Side-chain replacements in a minibinder against a Kribbella CobW-like protein

The target is the cobalamin synthesis CobW-like protein from Kribbella: MITTVDTGTMVDDLTGDQLIQERGVPTAAEDGRAIAEVIAHQLEHAQAIVLSSDDEAARALAHALNPQALVKTTPAGLLGVRLPAPDAEPGSIVAPLHDDGPVQTLIWQSDRPFHPERLYDALEDLVAGTARGRGTVWLATQPQNRLGWDSFGTNIAIGVLGRWLADLPVERWPSVGQAHQARSALEWHPEYGDRASYLSITGVGLNVRELRDRLDGCVLRADEPAGALTDPFAPYLEGSTAA

The starting binder has 66 residues: SEILEALRARIERRLEELEEEAEEREDPSEHDEYWRGFVEFIEFLLEEIKNNSFFLFPEDYLFLFD

Backbone model:
């Protein structure tokens, strides 16, 4: 897939909260998606990205969201190009090898679970000014469920990807995604198995230290009890409840 | 295949680390189910790599170089 992007609006579209319907773009009547989500998906699934101008921030964002894509300002030379199909597994992080110009990507990880109320209360701050967040979440109140983080600008979805390998019979382990399998093999914890949180969060002018500190503050501390916590995520995770 | 061989080597090293940790536990029954399941899983992955049946996207192995 080849996608074109208007660099004059790209940063605002990716970091904002505007819905596609509010832009006046002809869409299906039930299309309630955020513009940030639509544009991020177009960038992430593209094999080549053609920018309307040589804008540094736009180029850096395109590269950060899809490090494998060919990024150009002209469609010349794209005919006959064989490119791999980009397909990041849900729950995987995406980051460039290094930050580029005004665009930063935080890679964050924890081998302890999030405190559900602290994470829930921090979500707005965690996505403010960001373009894209991706990853895997371990919530203290959801020890069976491997959760996915998907944020687009100020919009965030946290939902069930499946169960942790540590909570599945061994016979089922080959049936999960190969990225999930590989990370589990490499990061297996003797007590928690594959339970872990890891995120990539990309934005323009991010205060990476402040964002890291805020995430660290959401992690359940060793002296905090896990058994009596209120889970504000549970209503949004209905597929995982015993109905 | 060079990426797969690096992955195999890292997985084998991880297995050795877990076996050492299990031998050092004062209560060997604790977490036995996870350890045994992990060993079986590692053996499965090593066989898939040997048979060249394993595929990773480039993003999936960034953590190998962190």
């Amino acid at each position: 897939m080849i996608t074109t992007v208007d660099t004059g609006t790209m940063v605002d579209d990716l970091t904002g909260d505007q819905l596609i319907q509010e832009r006046g773009v002809p869409t299906a009547a039930e299309d309630g998606r955020a513009i940030a989500e639509v544009i991020a998906h177009q960038l992430e699934h593209a094999q080549a990205i053609v920018l309307s101008s040589d804008d540094e921030a736009a180029r850096a964002l395109a590269h950060a969201l899809n490090p494998q894509a060919l990024v150009k300002t002209t469609p010349a030379g794209l005919l006959g190009v064989r490119l791999p199909a980009p397909d990041a597994e849900p729950g995987s992080i995406v980051a460039p090898l290094h930050d580029d110009g005004p665009v930063q990507t935080l890679i964050w990880q924890s081998d302890r679970p999030f405190h559900p109320e602290r994470l829930y209360d921090a979500l707005e701050d965690l996505v403010a000014g960001t373009a894209r967040g991706r990853g895997t979440v371990w919530l203290a109140t959801q020890p069976q469920n491997r959760l996915g983080w998907d944020s687009f600008g100020t919009n965030i979805a946290i939902g069930v990807l499946g169960r942790w390998l540590a909570d599945l019979p061994v016979e089922r382990w080959p049936s999960v995604g190969q990225a999930h399998q590989a990370r589990s093999a490499l990061e297996w914890h003797p007590e928690y198995g594959d339970r872990a949180s890891y995120l990539s969060i990309t934005g323009v002018g991010l205060n990476v230290r402040e964002l890291r500190d805020r995430l660290d503050g959401c992690v359940l501390r060793a002296d905090e009890p896990a058994g009596a916590l209120t889970d504000p995520f549970a209503p949004y995770l209905e597929g995982s409840t015993a109905a | 295949s060079e990426i797969l061989e690096a992955l195999r080597a890292r997985i084998e090293r991880r297995l050795e680390e877990l076996e050492e940790e299990a031998e050092e536990r004062e209560d060997p029954s604790e977490h036995d189910e996870y350890w045994r399941g992990f060993v079986e899983f590692i053996e499965f992955l090593l066989e898939e790599i040997k048979n060249n049946s394993f595929f990773l996207f480039p993003e999936d192995y960034l953590f190998l170089f962190d």

The site centres on a largely helical stretch of the target from Trp173 to Trp188. Binder helix 1 lies against target Ala185, Leu186 and Trp188, while helix 2 covers Trp173, Pro174, Gln181, Ala185 and Trp188. The binder's C-terminal loop hydrogen-bonds through its backbone to target Gln178 and reaches the loop residues Gln68, Asp87 and Val94. All structures and outcomes here are computational predictions, with nothing measured in a laboratory.

Step 1. F38V leaves predicted binding about the same. In helix 2, binder Phe38 rests against target Trp188; valine keeps that contact and adds Trp173, while binder Trp35 also meets Trp188. An aromatic ring seems dispensable here, but the starting design remains the incumbent.

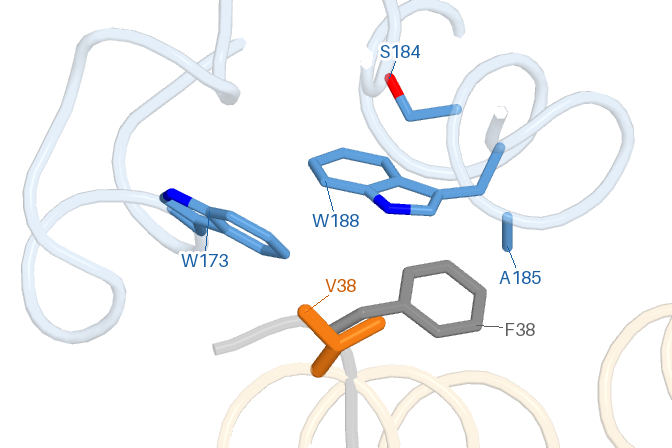
F38V, with the old side chain gray, the new one orange, and target Trp173, Ala185 and Trp188 blue. Throughout, dashed lines are the polar contacts of just the one model drawn; the text follows the consensus of the predictions, so the two can differ.

Step 2. H31A/F38M has little effect on expected affinity and is not kept. Binder residue 31 makes no consistent contact in either form, and Met38 lies against target Trp173 and Trp188. The binder shifts: its Arg14 hydrogen bond moves from the backbone of target Trp188 to that of Ala185, and helix 1 loses some packing.

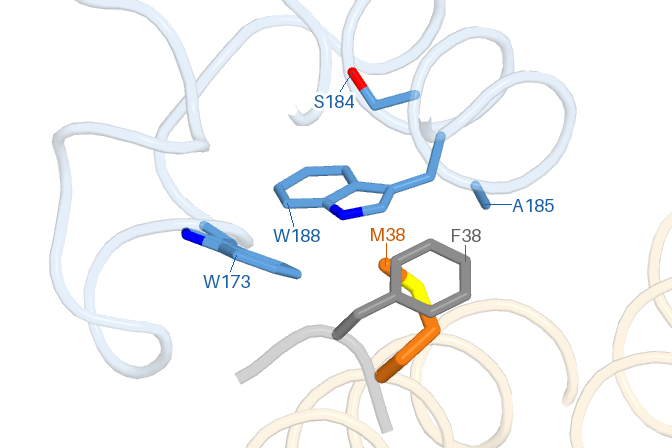
F38M beside target Trp173, Ala185 and Trp188.

Step 3. R14I/H31F is a poorer predicted binder and is discarded. The variant cannot be placed reliably on the target, so its contacts are unknown. Isoleucine cannot reproduce the hydrogen bond from binder Arg14 to the target Trp188 backbone, a plausible cost, although Phe31 may also contribute.

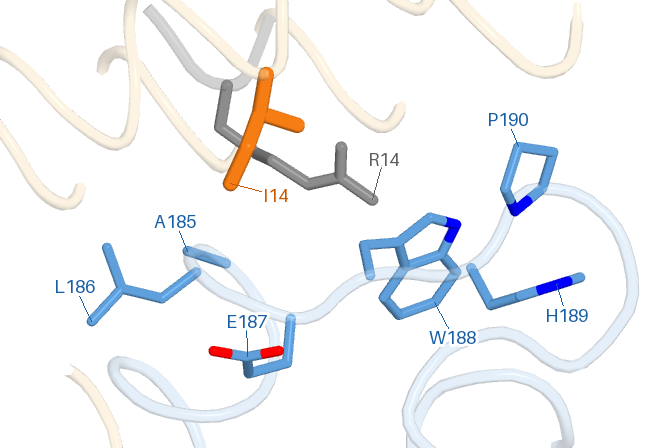
R14I with target Ala185, Leu186 and Trp188.

Step 4. L45S is expected to reduce affinity, so the incumbent stands. Leu45 in binder helix 2 packs against target Gln181, whereas the serine variant has no dependable modelled position. A small polar side chain probably cannot cover the glutamine's methylene groups as leucine does.

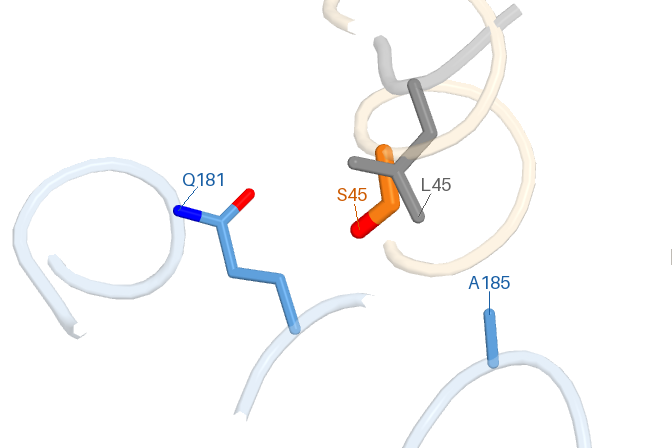
L45S, laid onto the earlier design's pose, near target Gln181 and Ala185.

Step 5. With E59Q, predicted affinity is essentially unchanged, and the replacement is dropped. Glu59 in the binder loop contacts target Val94; glutamine only grazes it and its neighbours, while binder Leu56 and Phe57 pick up target Ala179 and Ala85, respectively. The negative charge appears to matter little.

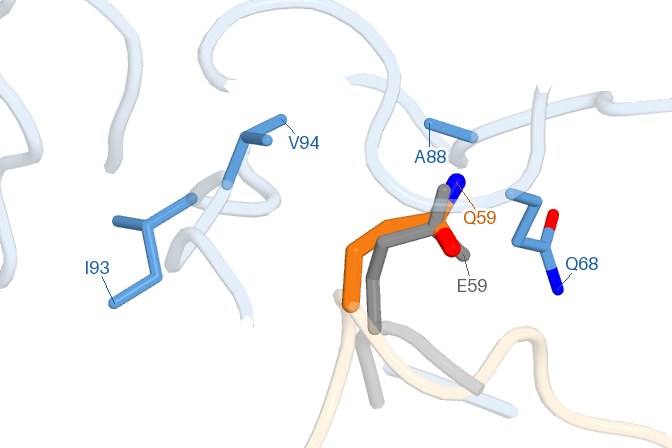
E59Q among target Gln68, Ala88, Ile93 and Val94.

Step 6. F38Y is neither a better nor a poorer predicted binder. Tyrosine preserves the contact with target Trp188, adds packing against Ala185 and hydrogen-bonds to that residue's backbone. The added contacts bring no evident benefit, and Phe38 stays.

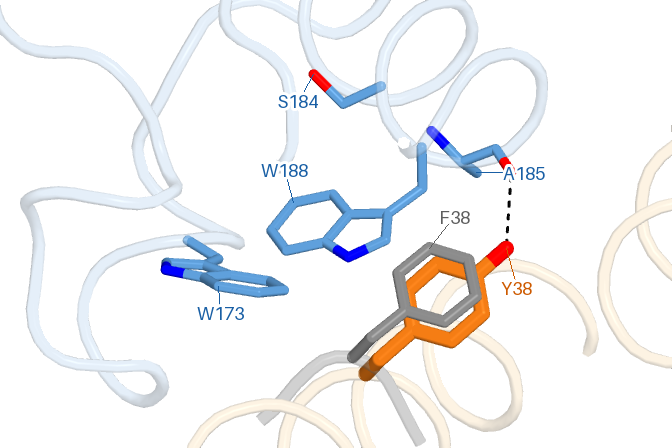
F38Y beside target Trp173, Ala185 and Trp188.

Step 7. D60Q is expected to enhance affinity and becomes the incumbent. Asp60 in the binder loop only brushes target Ser92 and Ala179, whereas glutamine settles against Ala179. Its longer, neutral side chain may reach this nonpolar surface without the cost of partly burying a charge.

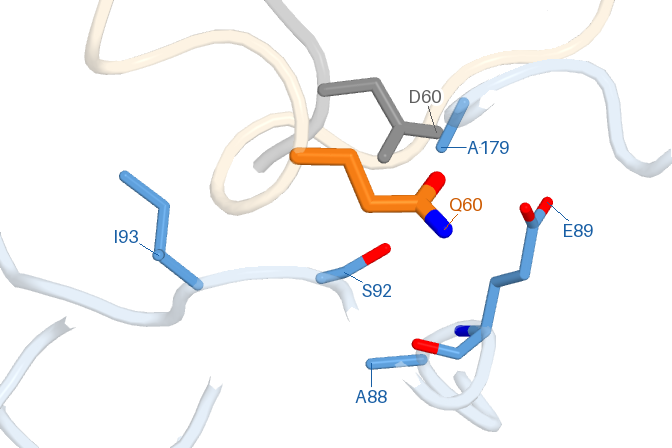
D60Q with target Glu89, Ser92 and Ala179.

Step 8. F38I/S53Q/F54M/F57K gives a poorer predicted binder and is set aside. In the incumbent, Phe38 meets target Trp173 and Trp188, the Ser53 backbone bonds to Gln178, Phe54 covers Gln178 and Ala182, and Phe57 touches Gln68 and Pro86. The variant's placement is uncertain. Lost aromatic packing may be responsible, but no single replacement can be blamed.

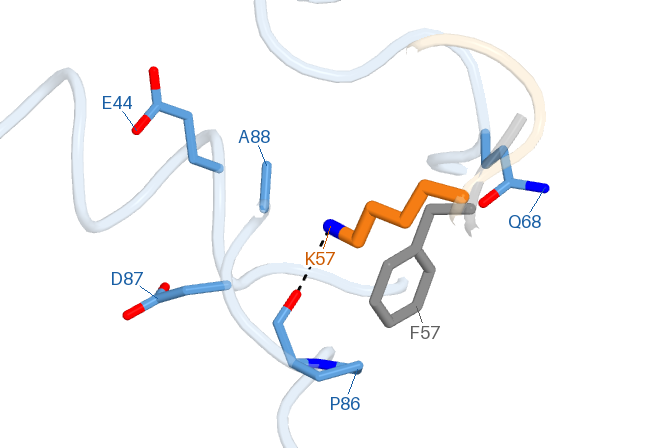
F57K near target Gln68, Pro86 and Asp87.

Step 9. F38N is expected to reduce affinity sharply and is rejected. Binder Phe38 lies against target Trp173 and Trp188, and with asparagine no reliable complex emerges. Since valine, methionine and tyrosine are tolerated, these tryptophans seem to need nonpolar surface more than a particular shape.

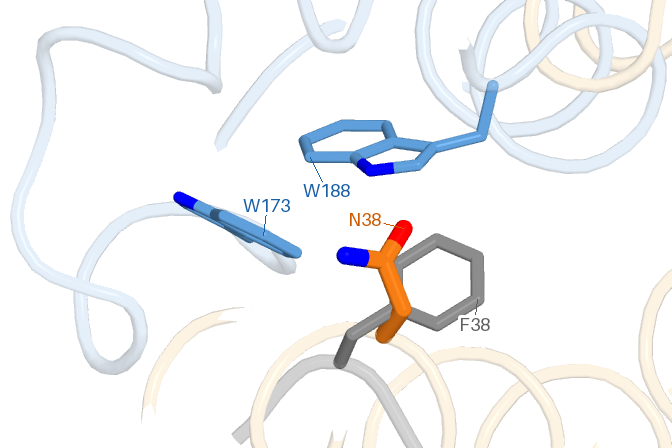
F38N, laid onto the earlier design's pose, with target Trp173 and Trp188.

Step 10. I11L yields a better predicted binder and is carried forward. In helix 1, Ile11 touches target Ala185 and Leu186, while leucine touches only Leu186. Binder Arg10 takes over from Leu7 against Leu186, and the Arg14 hydrogen bond moves from the target backbone at Trp188 to Ala185. These exchanges do not clearly explain the gain; leucine's greater helix propensity may help.

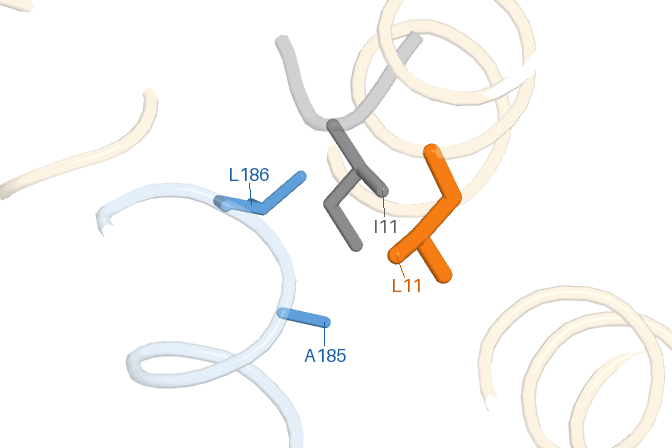
I11L beside target Ala185 and Leu186.

Step 11. F38I/F41Y is a far poorer predicted binder, leaving the incumbent in place. Both binder phenylalanines contact target Trp173 and Ala185, with Phe41 also against Gln181, and the variant finds no convincing position. A buried hydroxyl at 41 or a poor isoleucine fit at 38 could be the cause, but the two are not separated.

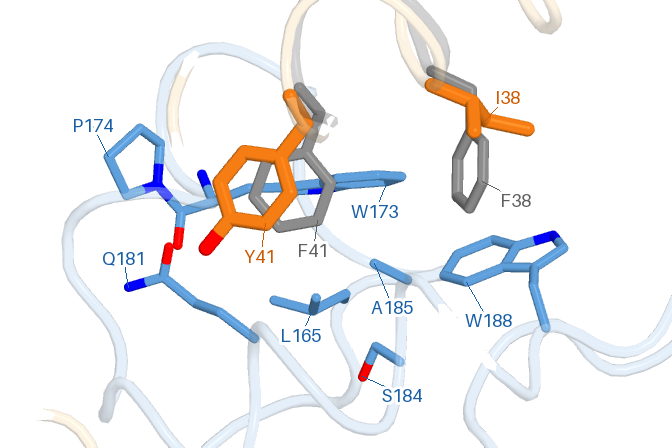
F38I/F41Y, laid onto the earlier design's pose, with target Trp173, Gln181, Ala185 and Trp188.

Step 12. Y34L/G37A/F38M/F63N is expected to enhance affinity, and all four replacements are kept. The binder shifts, with Leu34 meeting target Trp173 where Tyr34 met Trp188. Ala37 packs against target Val170, which glycine only skimmed, and against Trp173. Met38 retains its predecessor's partners, while Asn63 largely gives up the contacts of Phe63 with target Arg183 and Leu186. Binder Arg14 now bonds to the backbones of target Leu186 and Trp188. Closer packing around Trp173 may underlie the gain, though the credit belongs to the set.

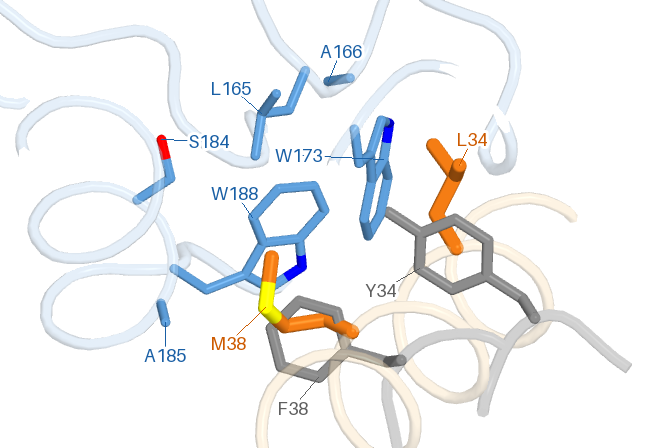
Y34L/F38M near target Trp173, Ala185 and Trp188.

Step 13. L11A makes a much poorer predicted binder and is not adopted. Binder Leu11 packs against target Leu186, which alanine scarcely reaches. A new salt bridge from binder Arg10 to target Glu187 does not compensate, suggesting that nonpolar bulk at position 11 is important.

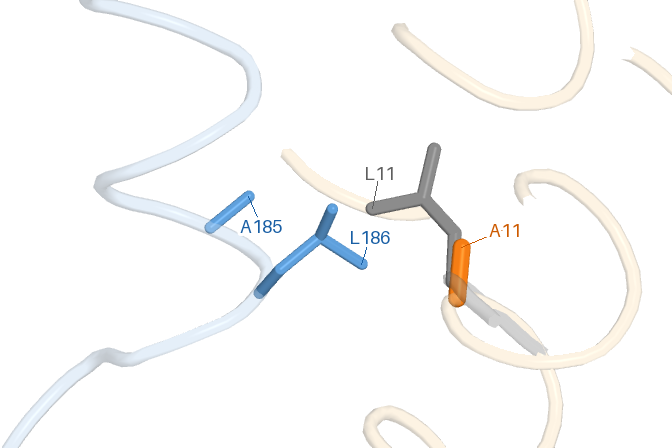
L11A beside target Ala185 and Leu186.

Step 14. R14V/L34Y/W35I/F54Y is expected to reduce affinity greatly, so the incumbent is retained. No trustworthy arrangement is obtained for the variant. Valine cannot form the hydrogen bonds of binder Arg14, a likely cost consistent with step 3. However, the packing of binder Leu34 on target Trp173 and of Phe54 on Gln178 may also suffer.

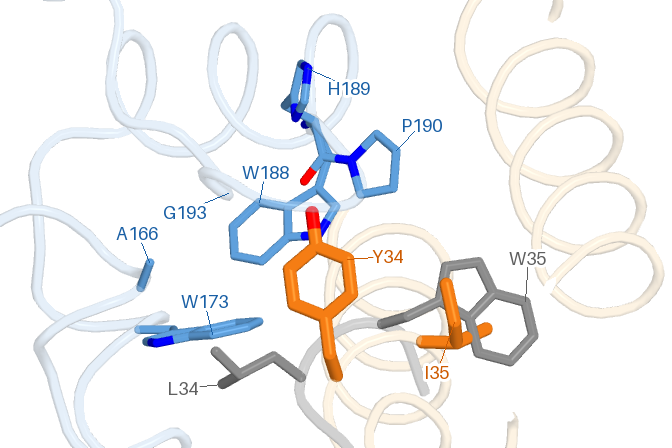
L34Y/W35I, laid onto the earlier design's pose, with target Trp173, Trp188 and Pro190.

Step 15. W35I/E59G is a better predicted binder and becomes the incumbent. Binder Trp35 hardly reaches target Trp188, whereas isoleucine sits against Pro190. Glu59 has no stable contact by this stage, and glycine lightly touches the target loops around Gln68 and Val94. Binder Leu18 and Glu21 gain contacts with target Trp188 and Pro190, respectively, and the Ser53 backbone bonds to Gln178 again. A snugger fit at Pro190, a more flexible loop, or both may account for the result.

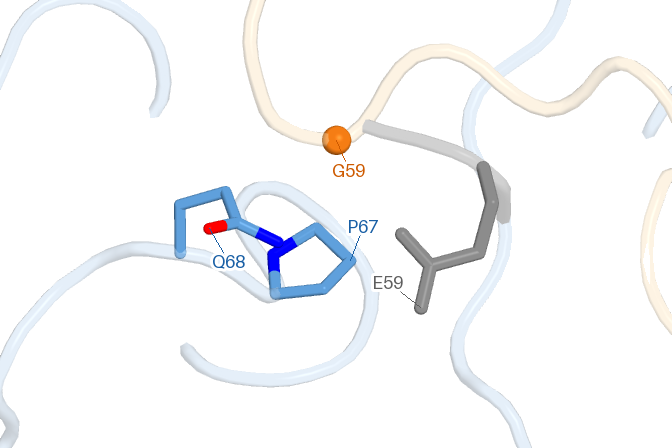
E59G, with the old binder laid onto the new pose, near target Pro67 and Gln68.

The best design, I11L/Y34L/W35I/G37A/F38M/E59G/D60Q/F63N, is a far better predicted binder than the start and has a confidently modelled interface: SEILEALRARLERRLEELEEEAEEREDPSEHDELIRAMVEFIEFLLEEIKNNSFFLFPGQYLNLFD

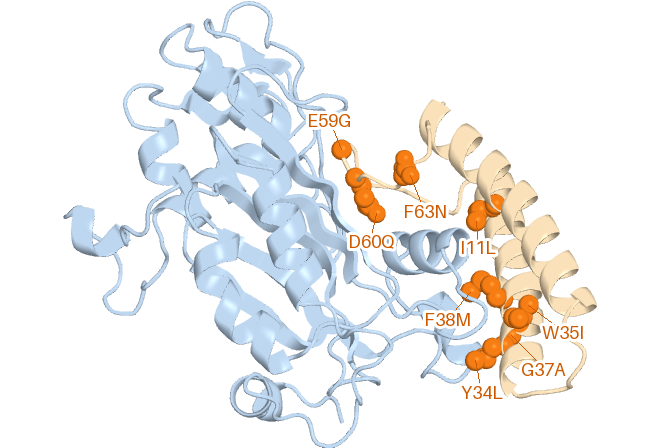
The final complex, with the target pale blue, the binder pale orange and side chains that differ from the start as orange spheres.

Against this target, the predictions favor nonpolar cover for Trp173, Leu186, Trp188 and Pro190, supported by hydrogen bonds to the backbone. On binder helix 1, that means leucine at 11 and arginine at 14. On helix 2, they favor the combination of Leu34, Ile35 and Ala37 with a largely nonpolar residue such as methionine at 38, while retaining Phe41 and Leu45. In the binder loop, glutamine is preferred to aspartate at 60, and the backbone supplies hydrogen bonds from Ser53 and Phe55 to target Gln178 and from Tyr61 to target Ile93 and Arg183. The predictions disfavor alanine at binder position 11, asparagine at 38 and serine at 45. Removing Arg14, or introducing Ile38 or Tyr41, also looks unfavorable, although that evidence comes only from combined replacements.